# Shaping an antibody interface against FlbD

The starting design is an antibody Fv whose heavy and light chains both rest on the strands and loops of its target, the flagellar protein FlbD from Actinomycetes.

Target: MITLTRLSGSAFVLNSDLIERIDCTPDTVITLIDGKKYVVSESLETIVDAVRDYRSQVVAFGSQIAEAPPPPLRSARGNEPEHASSERSNLVPLARPHGEC

Starting design: VH: EVQLVQSGAEVKKPGASVKVSCKASGYTFTTYWGHWVRQAPGQGLEWIGGIFVREGNTKYRRKFQGRVTMTADTSTSTVYMELSSLRSEDTAVYYCTRLGDSDDGGGLEYWGQGTLVTVSS VL: DVQVTQSPSSLSASVGDRVTITCRSSQSIEDDDLENDLSWYLHKPGKAPQLLIYGISNRASGVPDRFSGSGSGTDFTLTISSLQPEDFATYYCLQQYLTRYTFGQGTKVEIK

A model of the two together, with the target as the first chain:
């Protein structure tokens, strides 16, 4: 999910997994896999970077979950397994998404 | 409230450049395009171009390509339009303007007071 | 390269008359998500232009209900149902096609 800006200045969130292509001729137009089109204020380079950043954060967060102890969801009996100290790795916490509404 | 306040009138000679400023207030400056429109005496309104403030990317009407430069300064909430190689036909009132916020399209809802630029020998 | 033509270039009318101004564009407005738009403006000498209609048919804030817009595709109309003395002005349509903006040449409305 990435946050983009309409020509009017209003923000919206796009599912970047649905992008088929992005054209800049010279307007930045996103075409989705269903053929629906969006014109946006951002440059093509900005959108490419936002998609990369989003996917990189998903991978980083998934790696943290695999190394971290299970969160205390609900303790029926109060027992939690001990986890290895590898949860102190130098993994970077996920950044907050752009353009929070 | 949204306000757009422009710099004062300018008198220039042919071949010079002019830089008009437009100070914005009352909205989130970085998320909008700043547009420029002019009207020469006895002529209609003419769109010149716009700048997306956050990234600084610009779109110009083809007729002005190569002579116009639009910039923005986020620290002062000010957009600028510079027009170079001035000719007498560039004598006009120059307006900065911004689209409205409607989801159904906005039209150019907000306008500066205008800046008279006179090009005379 | 959108071209926008207004008709008529000028007209004379009396207070109370119905006035119709047309705007024809070389580029059709078909897709809501491409931010294509047709808007109408009133302009008096010495003042900034005033938005009257946006989104083809929506009145801007504070605009009297005697002003209405209609049309589709390439043909659009501004109607003033009962002309008032303050309506003496030049009217412009503006087509937004993606990031391009093209004004019509204007229609001067003079009161007889």
């Amino acid at each position: 999910m990435i946050t983009l800006t309409r020509l009017s200045g209003s923000a919206f969130v796009l599912n970047s997994d649905l992008i088929e292509r992005i054209d800049c001729t010279p307007d930045t137009v996103i075409t989705l896999i269903d053929g629906k089109k969006y014109v946006v204020s951002e440059s093509l380079e900005t959108i490419v970077d936002a998609v990369r950043d989003y996917r990189s954060q998903v991978v980083a967060f998934g790696s943290q979950i695999a190394e971290a102890p299970p969160p205390p969801l609900r303790s029926a009996r109060g027992n939690e397994p001990e986890h290895a100290s590898s949860e102190r790795s130098n993994l970077v916490p996920l950044a907050r998404p752009h353009g929070e509404c | 409230e949204v306000q757009l306040v422009q710099s004062g009138a300018e008198v220039k000679k042919p071949g010079a450049s002019v830089k008009v400023s437009c100070k914005a207030s009352g909205y989130t400056f970085t998320t909008y395009w700043g547009h420029w429109v002019r009207q020469a005496p006895g002529q209609g309104l003419e769109w010149i171009g716009g700048i997306f403030v956050r990234e600084g990317n610009t779109k110009y009407r083809r007729k002005f390509q190569g002579r116009v430069t639009m910039t923005a300064d986020t620290s002062t909430s000010t957009v600028y339009m510079e027009l170079s190689s001035l000719r007498s036909e560039d004598t006009a009132v120059y307006y900065c303007t911004r689209l409205g916020d409607s989801d159904d399209g906005g039209g150019l809802e907000y306008w500066g007071q205008g800046t008279l630029v006179t090009v005379s020998s | 390269d959108v071209q926008v033509t207004q008709s008529p270039s000028s007209l004379s009318a009396s207070v109370g008359d119905r006035v119709t101004i047309t705007c024809r564009s070389s580029q059709s407005i078909e897709d809501d998500d491409l931010e294509n738009d047709l808007s109408w403006y009133l302009h008096k000498p010495g003042k900034a232009p005033q938005l009257l209609i946006y989104g083809i048919s929506n009145r801007a804030s504070g605009v009297p209900d005697r002003f209405s817009g209609s049309g589709s595709g390439t043909d659009f109309t501004l109607t003033i149902s009962s002309l008032q003395p303050e309506d003496f002005a030049t009217y412009y349509c503006l087509q937004q096609y993606l990031t391009r903006y093209t004004f019509g040449q204007g229609t001067k409305v003079e009161i007889k």

Binder residues carry H: for heavy or L: for light, and residues without a prefix belong to FlbD. Numbering is sequential along each chain. All structures and binding effects here are computed, not measured, and may be mistaken.

CDR-H1 lies against the target's Leu7 to Gly9 and reaches Ser41. CDR-H2 meets Thr5, Pro26, the Ser41 to Ser43 loop and the helical Thr46. CDR-L1 spans Arg6 to Ser8 and the Lys36 to Val39 strand, while CDR-L3 touches Leu7, Asp27 and Val39. Each design below alters the working design, meaning the best so far.

## CDR-L3 beside Asp27

L:Thr99 packs against Leu7 and Asp27, hydrogen bonding to the latter through both backbone and side chain. Does L:Thr99→Ser reduce affinity?

Result: No, predicted affinity seems steady, and threonine stays. Serine keeps both bonds and the Leu7 contact, though packing against Asp27 goes, as does that of L:Asp33 against Lys36. The shared hydroxyl probably matters more than threonine's methyl.

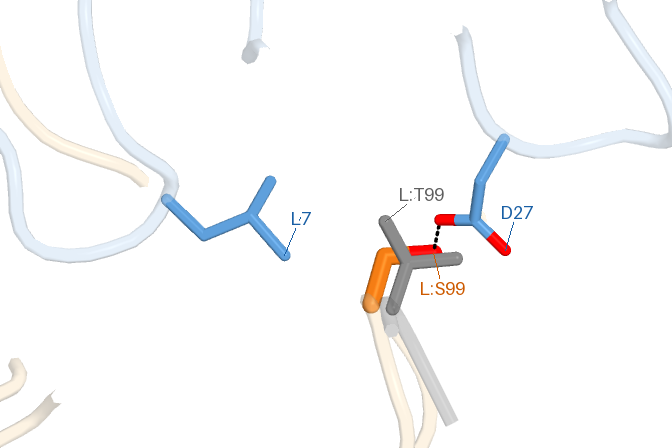
L:Thr99→Ser beside Leu7 and Asp27, with the old side chain gray, the new one orange and target residues blue. Here and below, any dashes link polar atoms that lie close in one sampled model; the description keeps to bonds found in a majority of the models.

## The heavy chain around Thr5

H:Phe52 in CDR-H2 rests on Thr5 and Ser41. If you ordered H:Phe52→His, should you expect better or worse binding?

Result: Far worse; predicted binding drops sharply. Histidine cannot be placed reliably, so its contacts are unknown. A smaller, more polar ring may fill this space poorly.

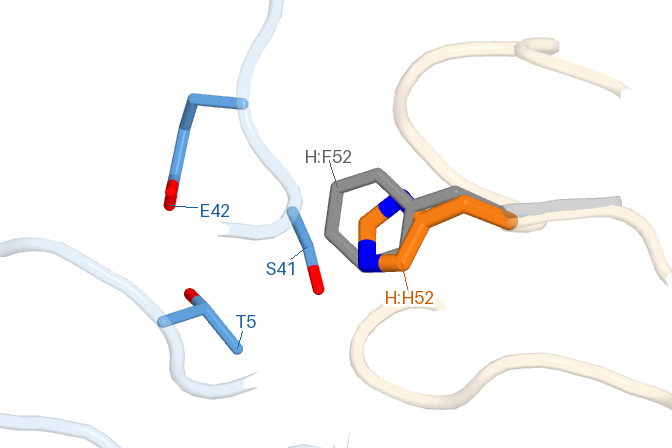
H:Phe52→His with the target's Thr5, Ser41 and Glu42.

H:Thr31 in CDR-H1 only grazes Thr5 and Gly9. Suppose H:Thr31→Gln is introduced: what happens to binding?

Result: It is predicted to improve, and the change enters the working design. Glutamine lies against Gly9 and hydrogen bonds to its backbone. Its extra length likely brings an amide within reach of a backbone that glycine leaves exposed.

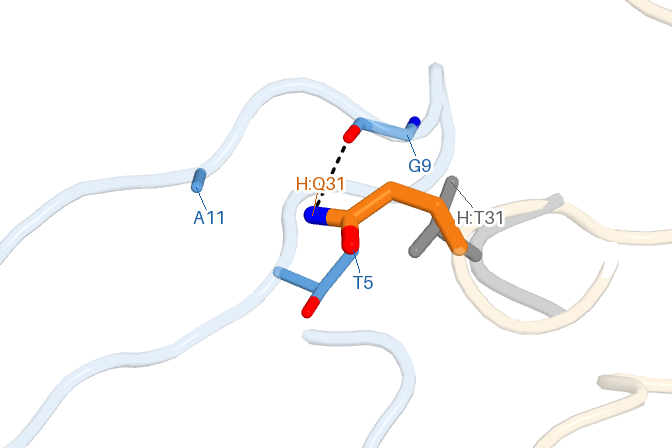
H:Thr31→Gln with the target's Thr5, Gly9 and Ala11.

H:Phe52→Tyr adds a hydroxyl to the ring resting on Thr5 and Ser41. Which binds more strongly, this variant or the working design?

Result: The working design is predicted stronger. Tyrosine still touches Ser41 but trades packing against Thr5 for a hydrogen bond, and the salt bridge from H:Arg54 to Glu42 disappears. Together with histidine, this suggests that the site prefers a wholly nonpolar ring.

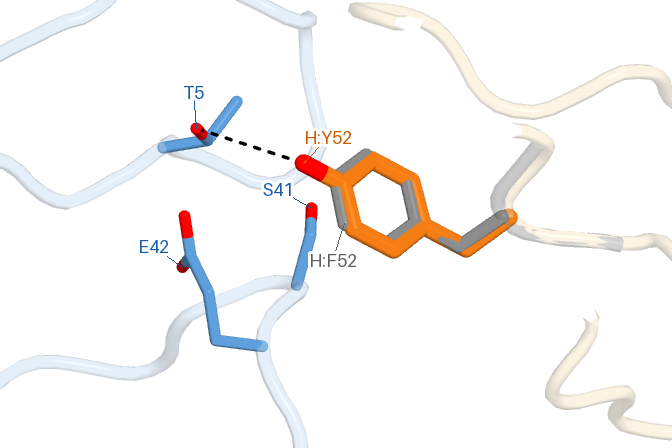
H:Phe52→Tyr with the target's Thr5, Ser41 and Glu42.

## CDR-H2 from Ser43 to Pro26

H:Glu55 lies against Glu42 and Thr46, hydrogen bonding to Thr46 and to both the backbone and side chain of Ser43. Does H:Glu55→Gln reduce affinity?

Result: Yes, computed affinity decreases. Glutamine keeps the packing and the Thr46 bond but loses both bonds to Ser43. A carboxylate offers two accepting oxygens and an amide only one, which probably accounts for the loss.

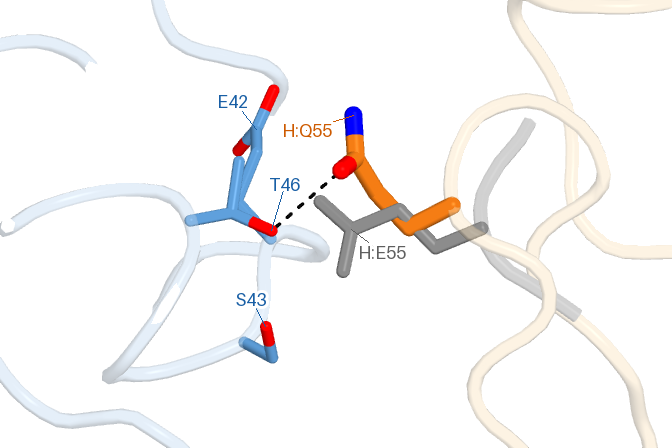
H:Glu55→Gln with the target's Glu42, Ser43 and Thr46.

H:Lys59 hydrogen bonds to the backbone of Pro26. As a variant to order, does H:Lys59→Met bind better or worse than the working design?

Result: Better; predicted binding improves, and methionine is carried forward. It gives up the bond and settles against Pro26 and Asp27. A flexible nonpolar chain plausibly suits the proline ring and avoids the cost of drawing a charge out of water.

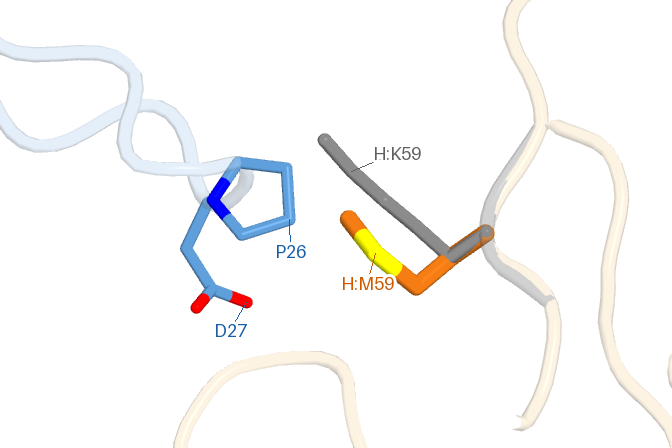
H:Lys59→Met near Pro26 and Asp27, with the old binder laid onto the new pose.

H:Glu55 holds Ser43 and Thr46, but it also sits close to the like charge of Glu42. What would happen with the shorter, neutral side chain of H:Glu55→Asn?

Result: Binding is predicted to weaken greatly. No dependable placement emerges for asparagine. It may lack both the reach and the carboxylate to hold Ser43, a loss that any relief of repulsion apparently cannot repay.

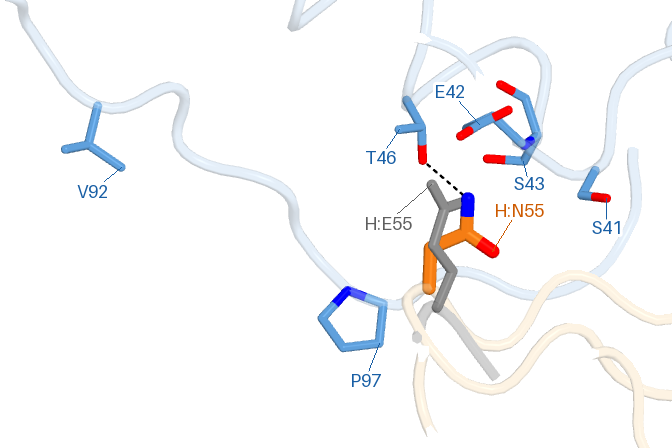
H:Glu55→Asn with target residues including Glu42, Ser43 and Thr46.

## CDR-L1 over Leu7 and Val39

L:Glu35 contacts Arg6, Leu7 and Val39 and hydrogen bonds to the Leu7 backbone. Rank L:Glu35→Phe against the working design: which binds more strongly?

Result: Neither; they look equivalent in the prediction, so glutamate stays. Phenylalanine touches only Val39, while L:Asp33 gains packing against Lys36. Nonpolar contact may roughly offset the lost bond.

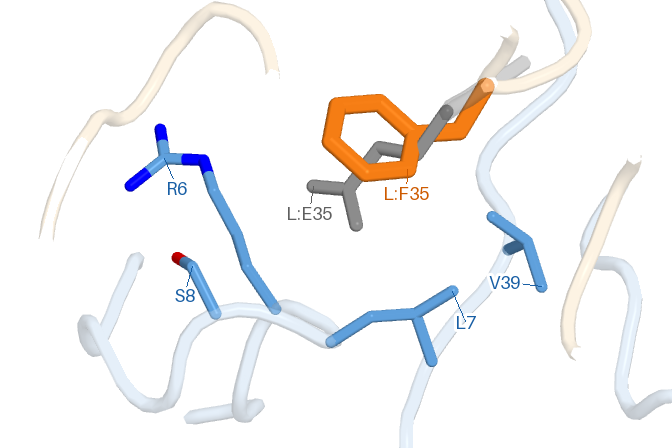
L:Glu35→Phe with the target's Arg6, Leu7, Ser8 and Val39.

## CDR-H2 near Glu42 and the target's tail

H:Thr58 hydrogen bonds to Glu100, near the target's C-terminus. Does H:Thr58→Ser reduce affinity?

Result: No, modelled affinity holds steady, and the change is left out. Serine makes no lasting target contact, and H:Glu55 no longer has its charge close to Glu42. The Glu100 bond may be worth little, or eased repulsion may balance its loss.

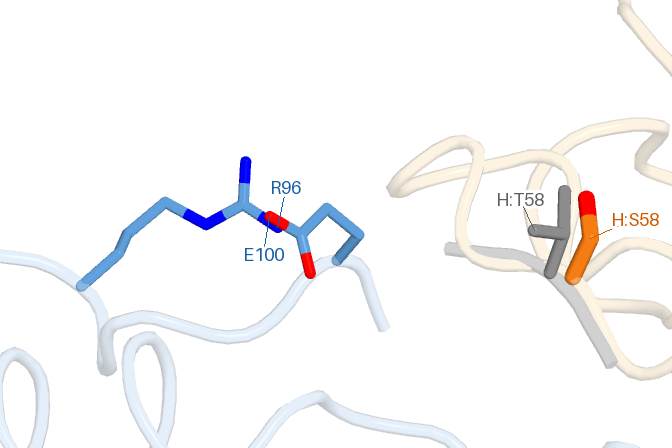
H:Thr58→Ser with the target's Arg96 and Glu100.

H:Arg54 hydrogen bonds to Thr5 and forms a salt bridge with Glu42. Before ordering H:Arg54→Tyr, would you expect better or worse binding?

Result: Worse; predicted binding drops. Tyrosine loses both interactions and merely brushes Leu94. Although the close approach of charges between H:Glu55 and Glu42 also goes, a positive partner for Glu42 seems to count for more.

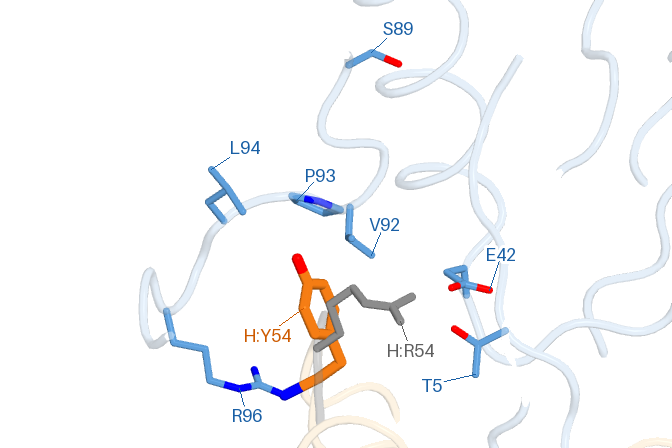
H:Arg54→Tyr with target residues including Thr5, Glu42 and Leu94.

Suppose H:Glu55→Gly removes the side chain that lies against Glu42 and bonds to Ser43 and Thr46. What happens to binding?

Result: It is expected to weaken. Glycine scarcely reaches Thr46. H:Asn57 gains contact with Ser43, but H:Tyr32 loses its packing with Ser8, L:Leu34 with Lys37 and L:Glu35 with Arg6. All three replacements point to glutamate's hydrogen bonds as an anchor, though the contacts do not explain why asparagine fares worse than glycine.

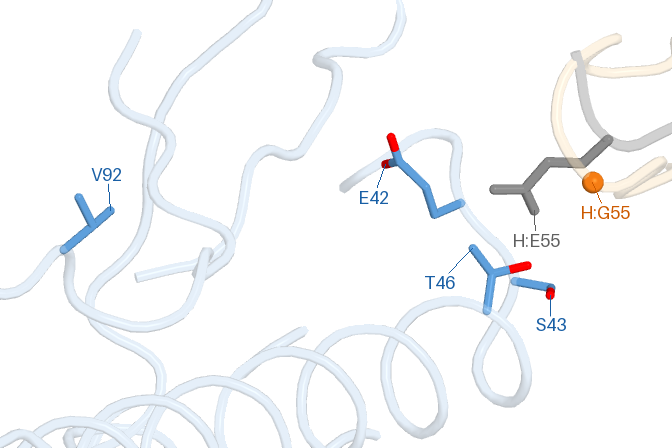
H:Glu55→Gly with the target's Glu42, Ser43, Thr46 and Val92.

## CDR-H3 near Ser8

H:Gly105 has no stable contact with the target. Which binds more strongly, H:Gly105→Leu or the working design?

Result: Neither; predicted binding is equivalent, and glycine stays. Leucine finds no stable partner either, and L:Glu35 loses its packing against Arg6. Added bulk presumably earns nothing unless it meets the target.

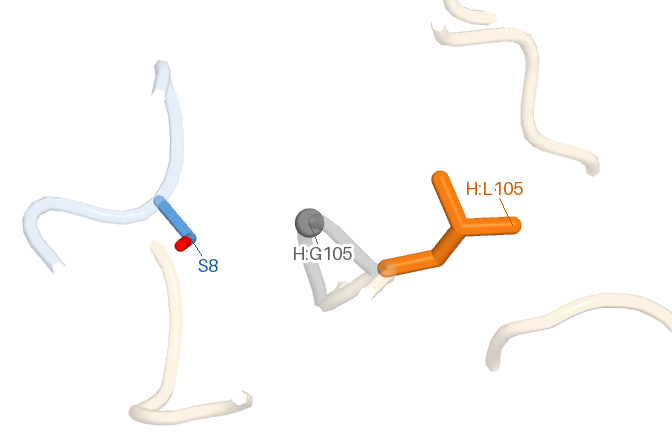
H:Gly105→Leu with the target's Ser8.

## CDR-H2 near Glu100 and Ser41

H:Thr58→Pro puts a rigid ring in place of the residue that bonds to Glu100. Does it reduce affinity?

Result: No, computed affinity seems unchanged, and threonine remains. Proline just skims Glu100, and the charges of H:Glu55 and Glu42 again move apart. As with serine, the bond to the tail looks dispensable.

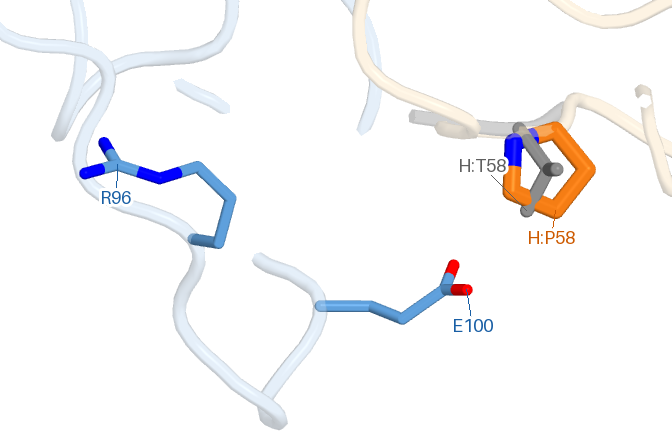
H:Thr58→Pro with the target's Arg96 and Glu100.

H:Asn57 hydrogen bonds to the backbone of Ser41. If you ordered H:Asn57→Arg, would it bind better or worse?

Result: Better; predicted binding improves, and arginine joins the working design. It bonds to the backbones of Pro26, Ser41 and Glu42, bonds to Thr28 and rests against Ser43. The charge of H:Glu55 also stops crowding Glu42. Arginine's length and many donors probably let it tie two target loops together.

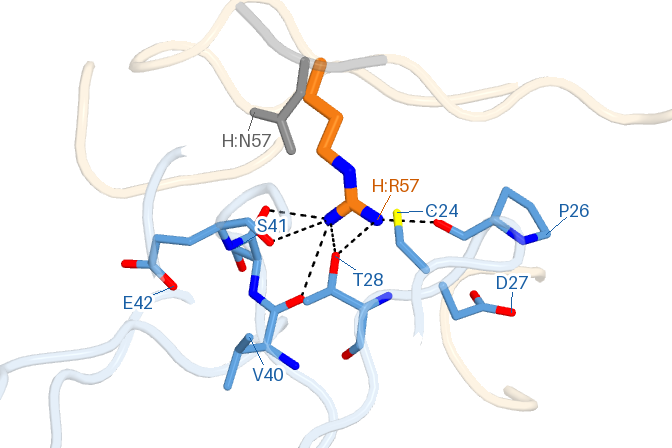
H:Asn57→Arg with target residues including Pro26, Thr28, Ser41 and Glu42.

## CDR-L3 and CDR-H3 at Leu7 and Ser8

L:Gln96 in CDR-L3 makes only glancing contact with Leu7. Suppose L:Gln96→Phe is introduced: what happens to binding?

Result: It is predicted to weaken. Phenylalanine makes no consistent target contact, and so small a difference does not explain the drop. The ring might disturb the binder's own loop packing.

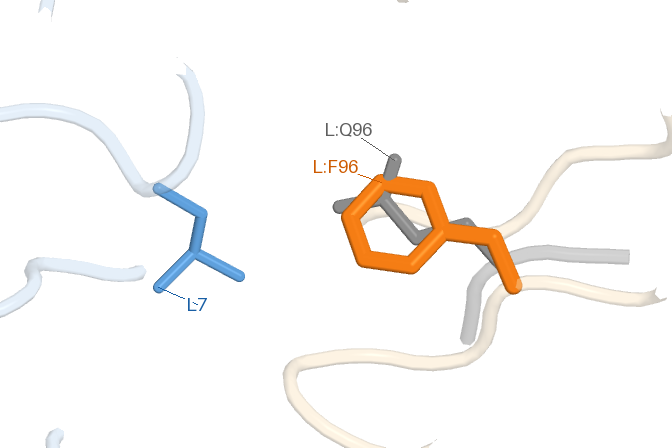
L:Gln96→Phe with the target's Leu7.

H:Ser102 in CDR-H3 lightly touches Ser8. How does H:Ser102→Gly rank against the working design?

Result: They look equivalent in modelled binding, so serine stays. Glycine has no lasting contact, which suggests that the light touch contributes little.

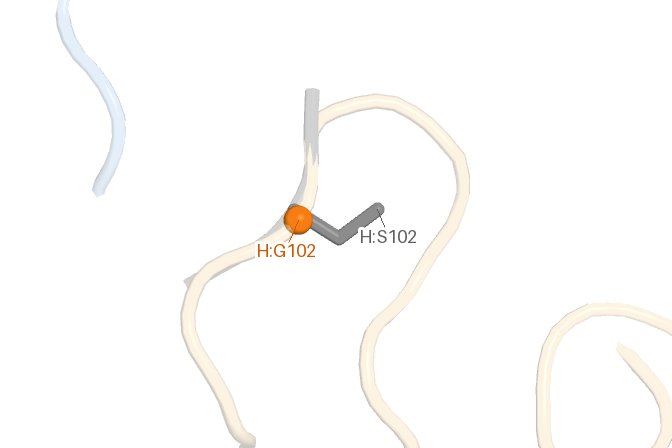
H:Ser102→Gly, with no target residue close enough to be drawn.

## CDR-H2 beside H:Arg57, and CDR-L1 at Leu7

With arginine now next door, H:Thr58 has no persistent target contact. Does H:Thr58→Pro reduce affinity in this setting?

Result: No, predicted affinity is again steady, and proline is not adopted. It also stays clear of the target, while H:Phe52 gains contact with Glu42. This position seems tolerant with either neighbour.

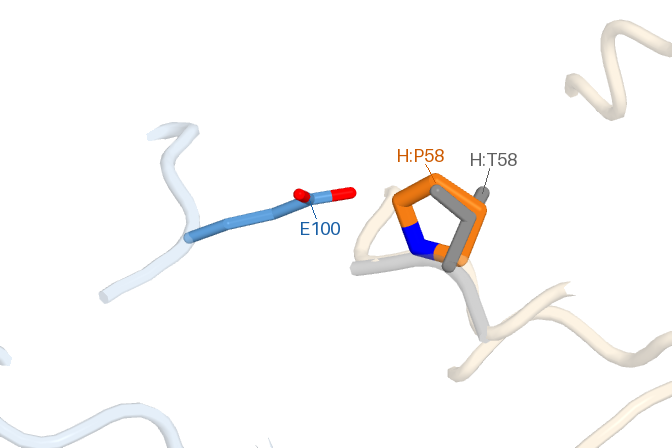
H:Thr58→Pro with the target's Glu100, the old binder laid onto the new pose.

L:Glu35 now rests only against Leu7. Would L:Glu35→Phe, ordered on this background, bind better or worse?

Result: Neither; predicted binding is about the same, and glutamate stays. Phenylalanine contacts both Leu7 and Val39, yet the added packing brings no clear gain. The site appears to accept either an acid or an aromatic ring.

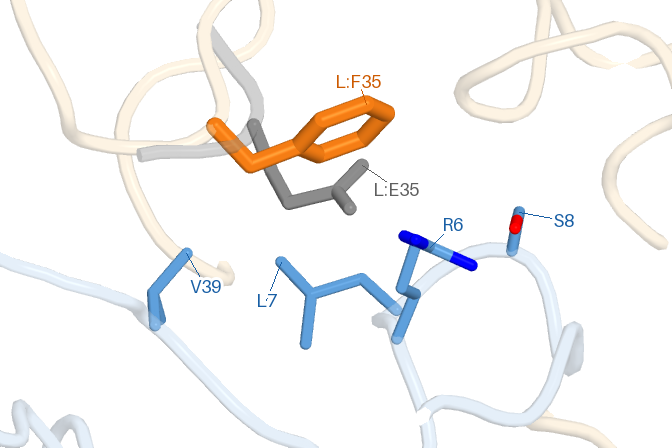
L:Glu35→Phe with the target's Arg6, Leu7, Ser8 and Val39.

## The whole interface

The best design carries H:Thr31→Gln + H:Lys59→Met + H:Asn57→Arg. It is predicted to bind far better than the start, and its interface is modelled with confidence.

Final design: VH: EVQLVQSGAEVKKPGASVKVSCKASGYTFTQYWGHWVRQAPGQGLEWIGGIFVREGRTMYRRKFQGRVTMTADTSTSTVYMELSSLRSEDTAVYYCTRLGDSDDGGGLEYWGQGTLVTVSS VL: DVQVTQSPSSLSASVGDRVTITCRSSQSIEDDDLENDLSWYLHKPGKAPQLLIYGISNRASGVPDRFSGSGSGTDFTLTISSLQPEDFATYYCLQQYLTRYTFGQGTKVEIK

Unchanged residues also shift their contacts. In CDR-H3, H:Leu99 now meets Ser8, and H:Asp103 forms a salt bridge with Arg6 and a hydrogen bond to Ser10. CDR-L1 touches less than at the start, keeping Lys37 and Leu7.

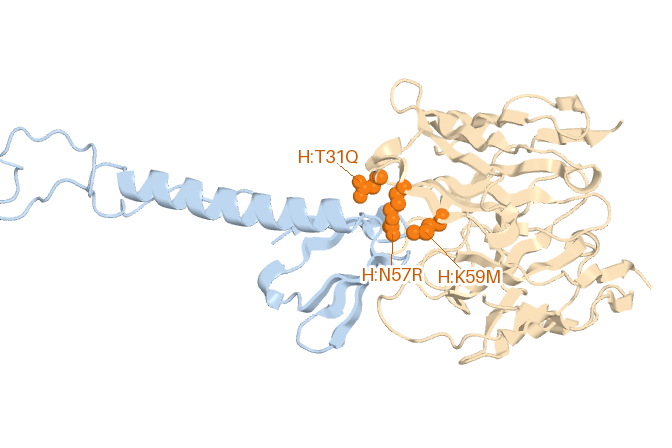
The final complex, with the target pale blue, the binder pale orange and side chains that differ from the start as orange spheres.

The predictions favor an interface carried by CDR-H2: a nonpolar ring at H:52 against Thr5 and Ser41, arginine at H:54 for Glu42, and glutamate at H:55 for Ser43 and Thr46. Around that core they favor long side chains that bond to target backbone, namely arginine at H:57 and glutamine at H:31, along with methionine at H:59 against Pro26. A small hydroxyl side chain serves Asp27 at L:99, while the changes tried at H:58, H:102, H:105 and L:35 make little predicted difference.

The predictions argue against a more polar ring at H:52, a neutral or shorter residue at H:55, tyrosine in place of the positive charge at H:54, and phenylalanine at L:96.